Client: The target is a DUF2294 family protein from an Actinomycetes bacterium, possibly one domain of it: MASDSKSRDDMRMRICDAVVGAMRDATGRGPTGARCTIDRDVVYVYLQDGLSSAERTLVERGRGAAVLTLRRTYQDAARNDMTRAVTAITGREVRAFMSADHVDPDCSVEVFVLGDRLAADAD

The starting minibinder is: KRKRDDDFVVNLDSDGDEDALRDISPEDQRRAQRAFRRILRELRKLEEERGVNGADDIAEVKRQMRHWQRNHGVPVEE

Consultant: All the structures and binding effects we discuss are predicted by computation, not measured in a laboratory.

Client: What happens with S14P, in a loop of the binder?

Consultant: Predicted affinity falls. S14 has no lasting contact with the target, and the proline variant cannot be placed on it reliably. Proline restricts the backbone, but the contacts do not explain this result. The starting design remains the running best.

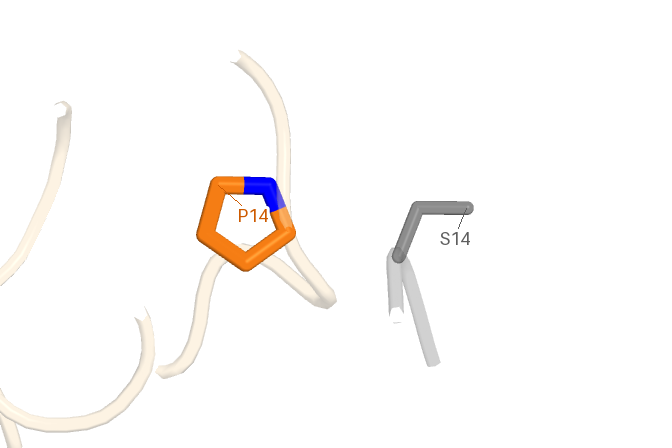
Close-up of S14P, with no target residue near enough to draw; these views show old side chains in gray, new ones in orange and target residues in blue. Only one of the repeated predictions is pictured each time, with dashes for its possible hydrogen bonds; the discussion ignores those that don't recur across predictions.

Client: And Q64D, in the binder's second helix?

Consultant: It is predicted to bind more tightly and becomes the running best. The glutamine only grazes the target's T27, S52 and Y74, whereas the aspartate forms a salt bridge with its R29. The binder shifts, its E60 also pairs with R29, and its A35 and R38 reach the target's T69. Acidic groups beside that arginine probably account for the gain.

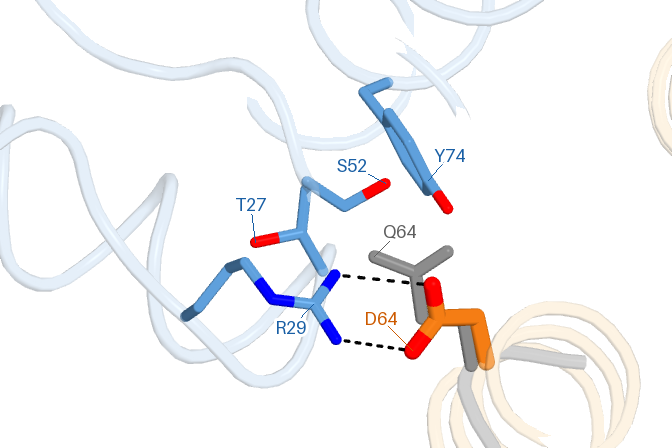
Q64D with the target's T27, R29, S52 and Y74.

Client: The next step combines K3T in a loop with R31Q in the first helix.

Consultant: The pair scores above the running best, so both are carried forward. Position 3 makes no steady contact either way, and both residues at 31 merely brush the target's T73. The pose moves and the binder's E42 comes to rest against the target's R63, but neither substitution can be singled out as the cause.

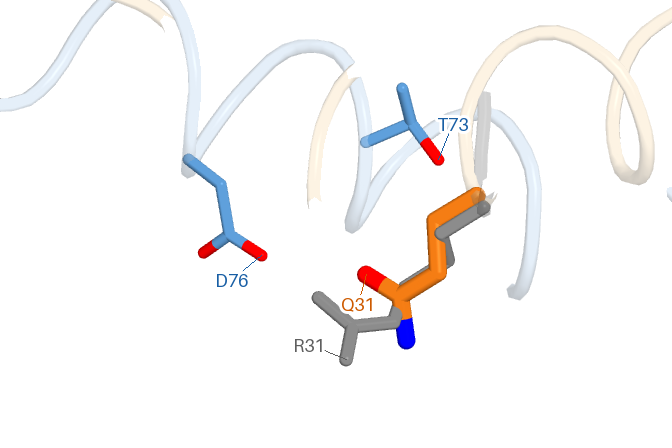
R31Q beside the target's T73 and D76.

Client: What about L46Y with E49L, further along the first helix?

Consultant: Predicted affinity falls sharply, and both are discarded. The binder's L46 lies against the target's R61 and R63, while its E49 forms a salt bridge with R63. The variant has no dependable pose. Leucine cannot replace that charge pairing, and tyrosine may crowd the arginines, so either could be responsible.

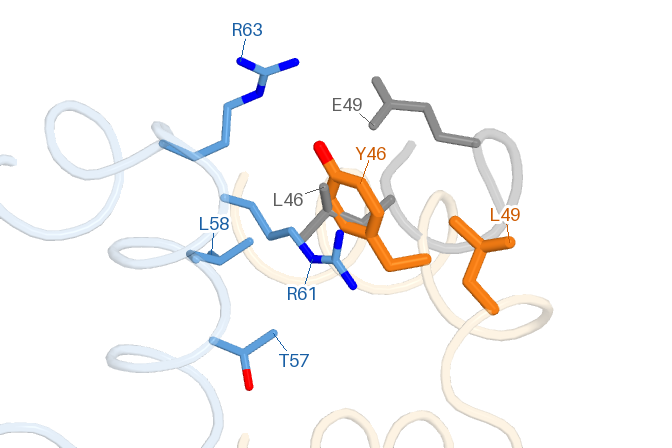
L46Y and E49L with the target's T57, L58, R61 and R63.

Client: Suppose the same helix takes E42D, L46F and E49T.

Consultant: That ranks far lower, so the running best stays. The binder's E42 normally packs against the target's L58 and R63 and, like E49, forms a salt bridge with R63. Here one acid is shortened, the other removed and the leucine between them enlarged. The binder's placement becomes uncertain, plausibly because its whole grip around R63 is disturbed.

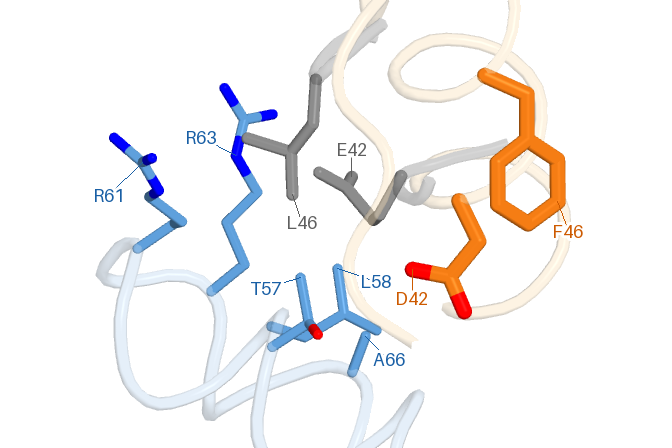
L46F and E42D, with the variant laid onto the earlier design's pose, near the target's T57, L58, R61, R63 and A66.

Client: How does E42M do alongside V61I, from the second helix?

Consultant: Together they are predicted to be very harmful and are not kept. No convincing bound arrangement emerges. Methionine could preserve E42's packing, but not its salt bridge with the target's R63. The binder's V61 only skims the target's A54, so I suspect the lost charge, although a bulkier isoleucine could also matter.

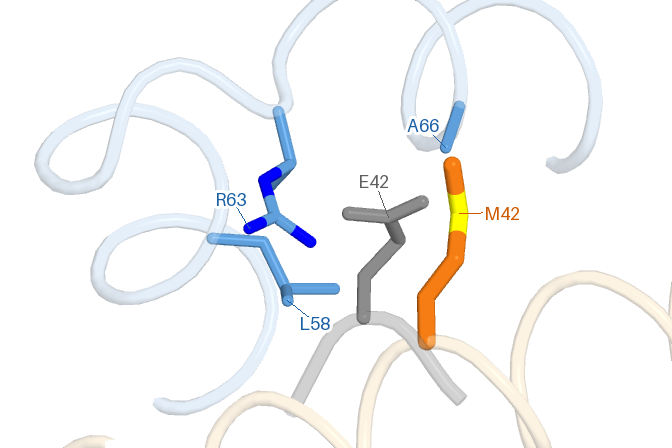
E42M with the target's L58, R63 and A66.

Client: And E60Y alone, in the second helix?

Consultant: It is predicted to bind much more weakly, and glutamate stays. The binder's E60 hydrogen bonds to the target's S52 and to the backbone of S53 and A54, while packing against S53. With tyrosine, the prediction settles on no clear pose. A carboxylate suits the exposed backbone amides at the start of a helix, an arrangement a large neutral ring probably cannot reproduce.

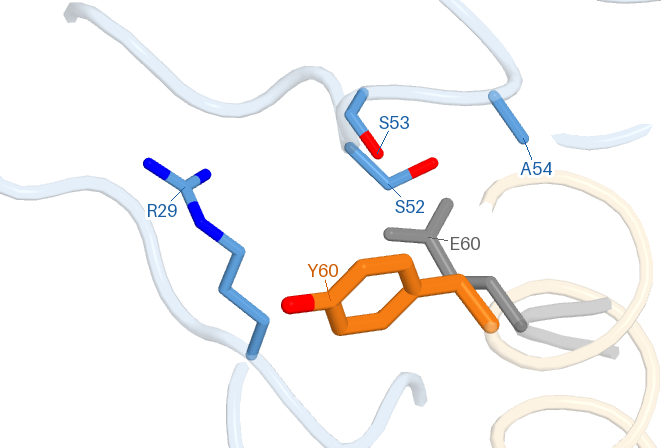
E60Y with the target's R29, S52, S53 and A54.

Client: What comes of A35Y with L46A, both in the first helix?

Consultant: The variant scores far below the running best and is set aside. The binder's small A35 sits against the target's L70, and its L46 against R61 and R63. Afterwards the docking is unresolved. Tyrosine may be too large for the first spot, or alanine too small for the second; this step cannot separate the two.

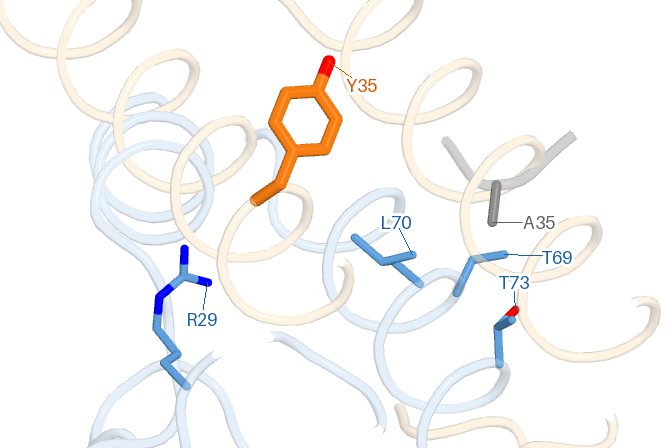
A35Y, with the variant laid onto the earlier design's pose, near the target's R29, T69, L70 and T73.

Client: Now take Q31R, F36N, E42K and E60S together.

Consultant: Predicted affinity falls steeply, and none is retained. The binder's Q31 hardly meets the target, but its F36 packs against the target's L70 and Y74, a hydrophobic surface ill suited to asparagine. Lysine at 42 would put a positive charge by the target's R63, and serine lacks E60's reach. Any of these might explain why no trustworthy pose appears.

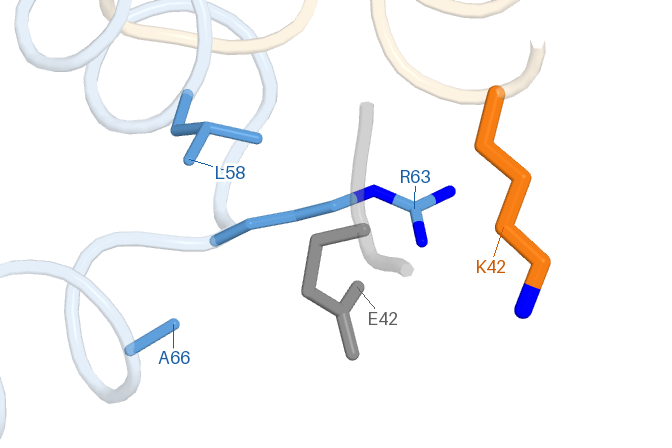
E42K, with the variant laid onto the earlier design's pose, near the target's L58, R63 and A66.

Client: What if Q31R goes with L46Y and E60M?

Consultant: This set ranks much lower and is dropped, with its position on the target left in doubt. Besides changing the peripheral Q31, it replaces the leucine lying against the target's R61 and R63. Methionine also cannot make E60's hydrogen bonds around the target's S52 to A54, a likely cost, though not isolated here.

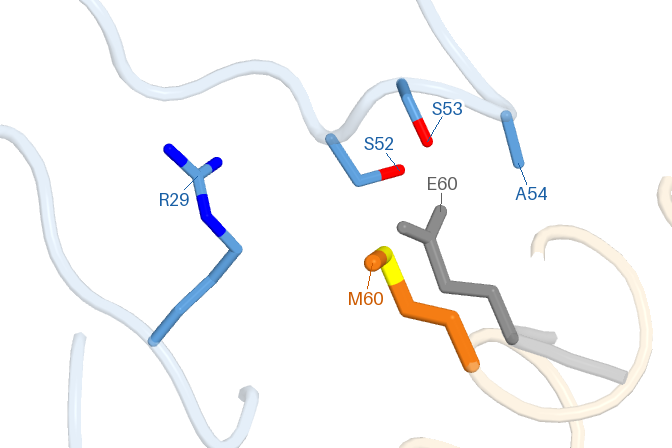
E60M with the target's R29, S52, S53 and A54.

Client: How about E60T by itself?

Consultant: It scores below the running best, which keeps E60. Threonine makes only glancing contact with the target's S52 and S53, and the glutamate's hydrogen bonds disappear. The binder's D57 gains a bond to the target's A54 backbone, while its H72 leaves the target's A26. Polarity alone seems insufficient at 60; length and charge probably both count.

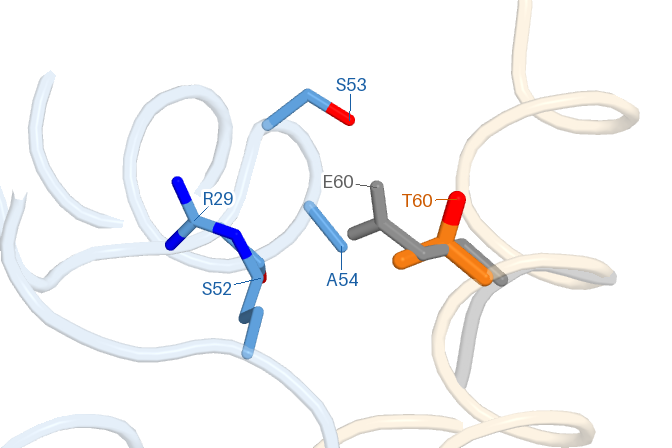
E60T with the target's R29, S52, S53 and A54.

Client: And the combination of R38G, I39V and E60S?

Consultant: It is predicted to bind far more weakly, so nothing carries over. The binder's R38 packs against the target's A66 and hydrogen bonds to T69; glycine scarcely reaches A66 and may loosen the helix. Valine at 39 keeps the target's L58, A66 and L70 but loses V67, and serine at 60 holds no steady contact. The binder's D64 also loses the target's R29, and its H72 loses A26 and A77. The damage may be cumulative.

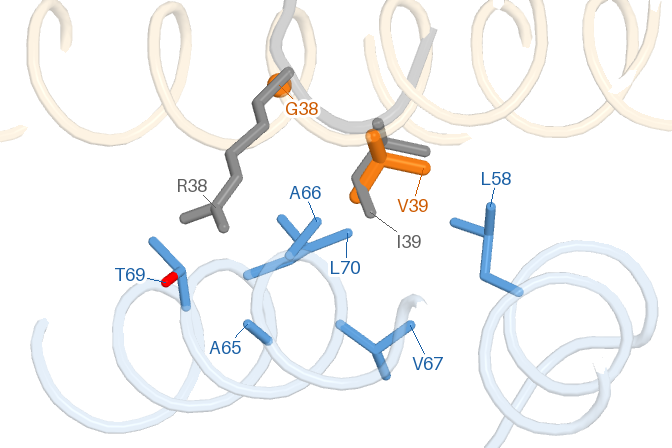
I39V and R38G with the target's L58, A65, A66, V67, T69 and L70.

Client: What do F8V, V9D and S14P in the loop do together with R38S?

Consultant: Predicted affinity rises, and all four join the running best. The loop positions make no lasting target contact before or after. Serine at 38 gives up the hydrogen bond to the target's T69 and only brushes A66, while the binder's E42 and H72 lose some packing. The contacts do not explain the gain. Still, R38 is evidently dispensable here, and S14P, predicted to be harmful alone, is tolerated in this company.

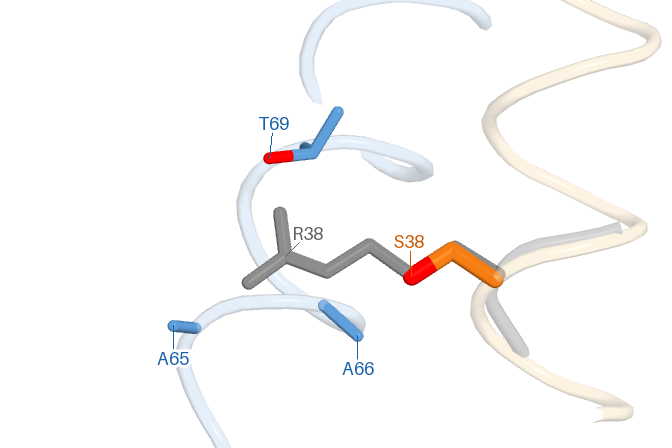
R38S with the target's A65, A66 and T69.

Client: What is the effect of R50E, in the first helix?

Consultant: It ranks lower, so arginine stays. The binder's R50 sits near the target's R61, like charge beside like, and glutamate does turn that into a salt bridge. But the pose shifts. Although the binder gains contacts with the target's T73, A77 and R79, its A35 leaves L70 and its I39 leaves L58 and A66. The new pairings seem not to repay that lost hydrophobic packing.

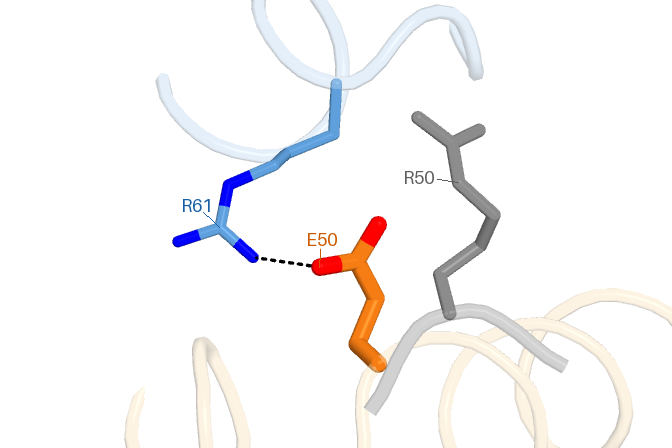
R50E beside the target's R61, with the old binder laid onto the new pose.

Client: And I39V paired with H67R, one in each helix?

Consultant: The pair is predicted to be harmful and is not adopted. Valine, a carbon shorter than isoleucine, again misses the target's V67. The binder's H67 hydrogen bonds to the backbone of the target's D25 and G28 and lies against T27 and G28; arginine keeps only the packing against G28. Either loss could matter.

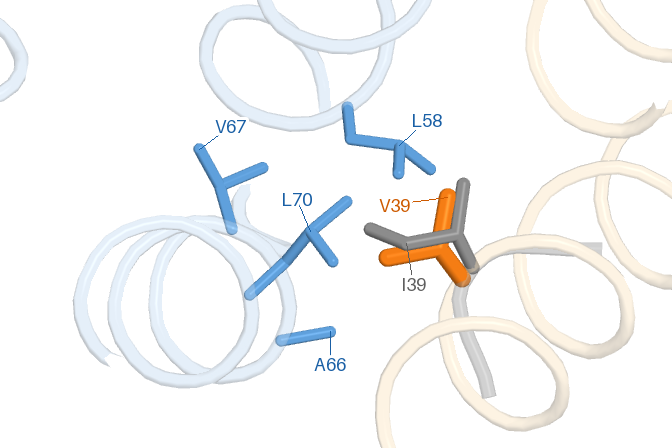
I39V with the target's L58, A66, V67 and L70.

Client: How does the binder fare with I24F, I39A and D57A?

Consultant: It scores far below the running best, which is unchanged. The binder's I24, in a loop, has no steady contact to lose. However, alanine would leave much of I39's hydrophobic patch uncovered, and cannot make D57's hydrogen bonds to the target's S53 and T57. Weakening both helices' hold may be why no credible pose is found.

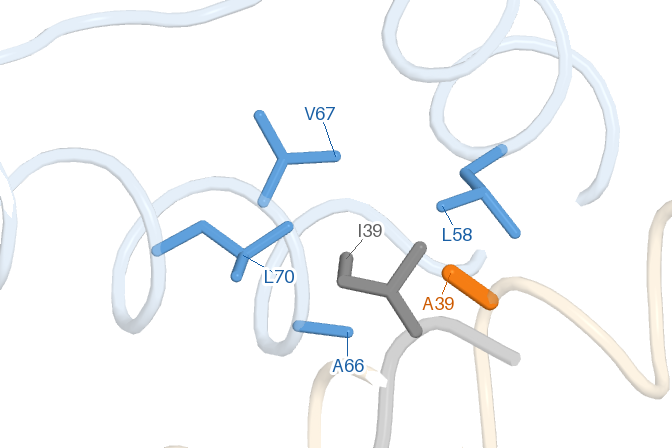
I39A with the target's L58, A66, V67 and L70.

Client: What about R4S and D6V in the loop, plus D28L in the first helix?

Consultant: This variant is predicted to bind more tightly and becomes the running best. Positions 4 and 6 still make no stable contact. Aspartate at 28 had none either, but leucine packs against the target's D76 and A77, and as the pose adjusts, the binder's Q31 settles against the target's T73. Trading an acid near D76 for a hydrophobic side chain is a plausible cause, though the substitutions are not tested separately.

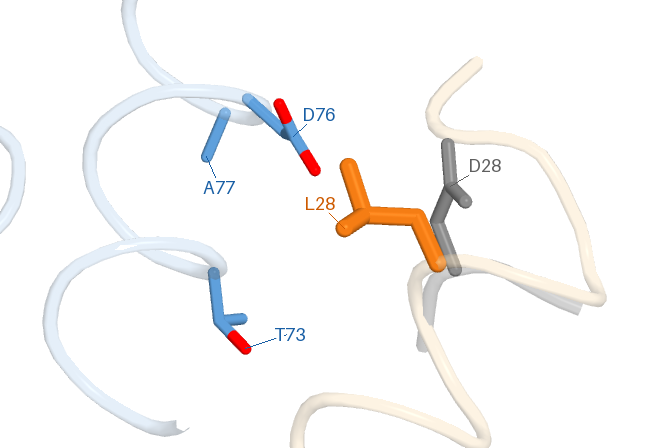
D28L with the target's T73, D76 and A77.

Client: Which design comes out best overall?

Consultant: That one. It ranks far higher than the start and has a confidently predicted interface. It carries K3T, R4S, D6V, F8V, V9D, S14P, D28L, R31Q, R38S and Q64D, and its sequence is: KRTSDVDVDVNLDPDGDEDALRDISPELQRQAQRAFRSILRELRKLEEERGVNGADDIAEVKRDMRHWQRNHGVPVEE

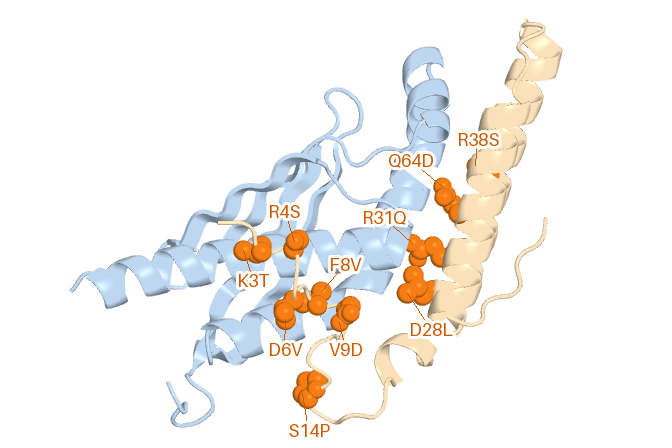
The whole final complex, with the target in pale blue, the binder in pale orange and side chains that differ from the start as orange spheres.

Client: So what does this target want from a binder?

Consultant: The predictions favor a hydrophobic first-helix face over the target's L58, A66, V67, L70 and Y74: a small A35, an aromatic F36, and aliphatic I39 and L43, extended by L28 against the target's A77. Around the target's R63, they favor glutamates at 42 and 49 with leucine at 46 between them. Much of this evidence comes from combined substitutions, so individual contributions remain uncertain.

On the second helix, the clearest preference is for E60, hydrogen bonding to the target's S52 to A54, with D57 nearby bonding to T57. The binder's H67 and N71 engage the backbone at the target's D25, and its W68 covers T73, Y74 and A77. Aspartate at 64 is predicted to be helpful, although its salt bridge with the target's R29 is not among the final design's main contacts.

The predictions argue against replacing E60, shrinking I39, resizing L46, removing the acids facing the target's R63, or adding a salt bridge at the expense of hydrophobic packing.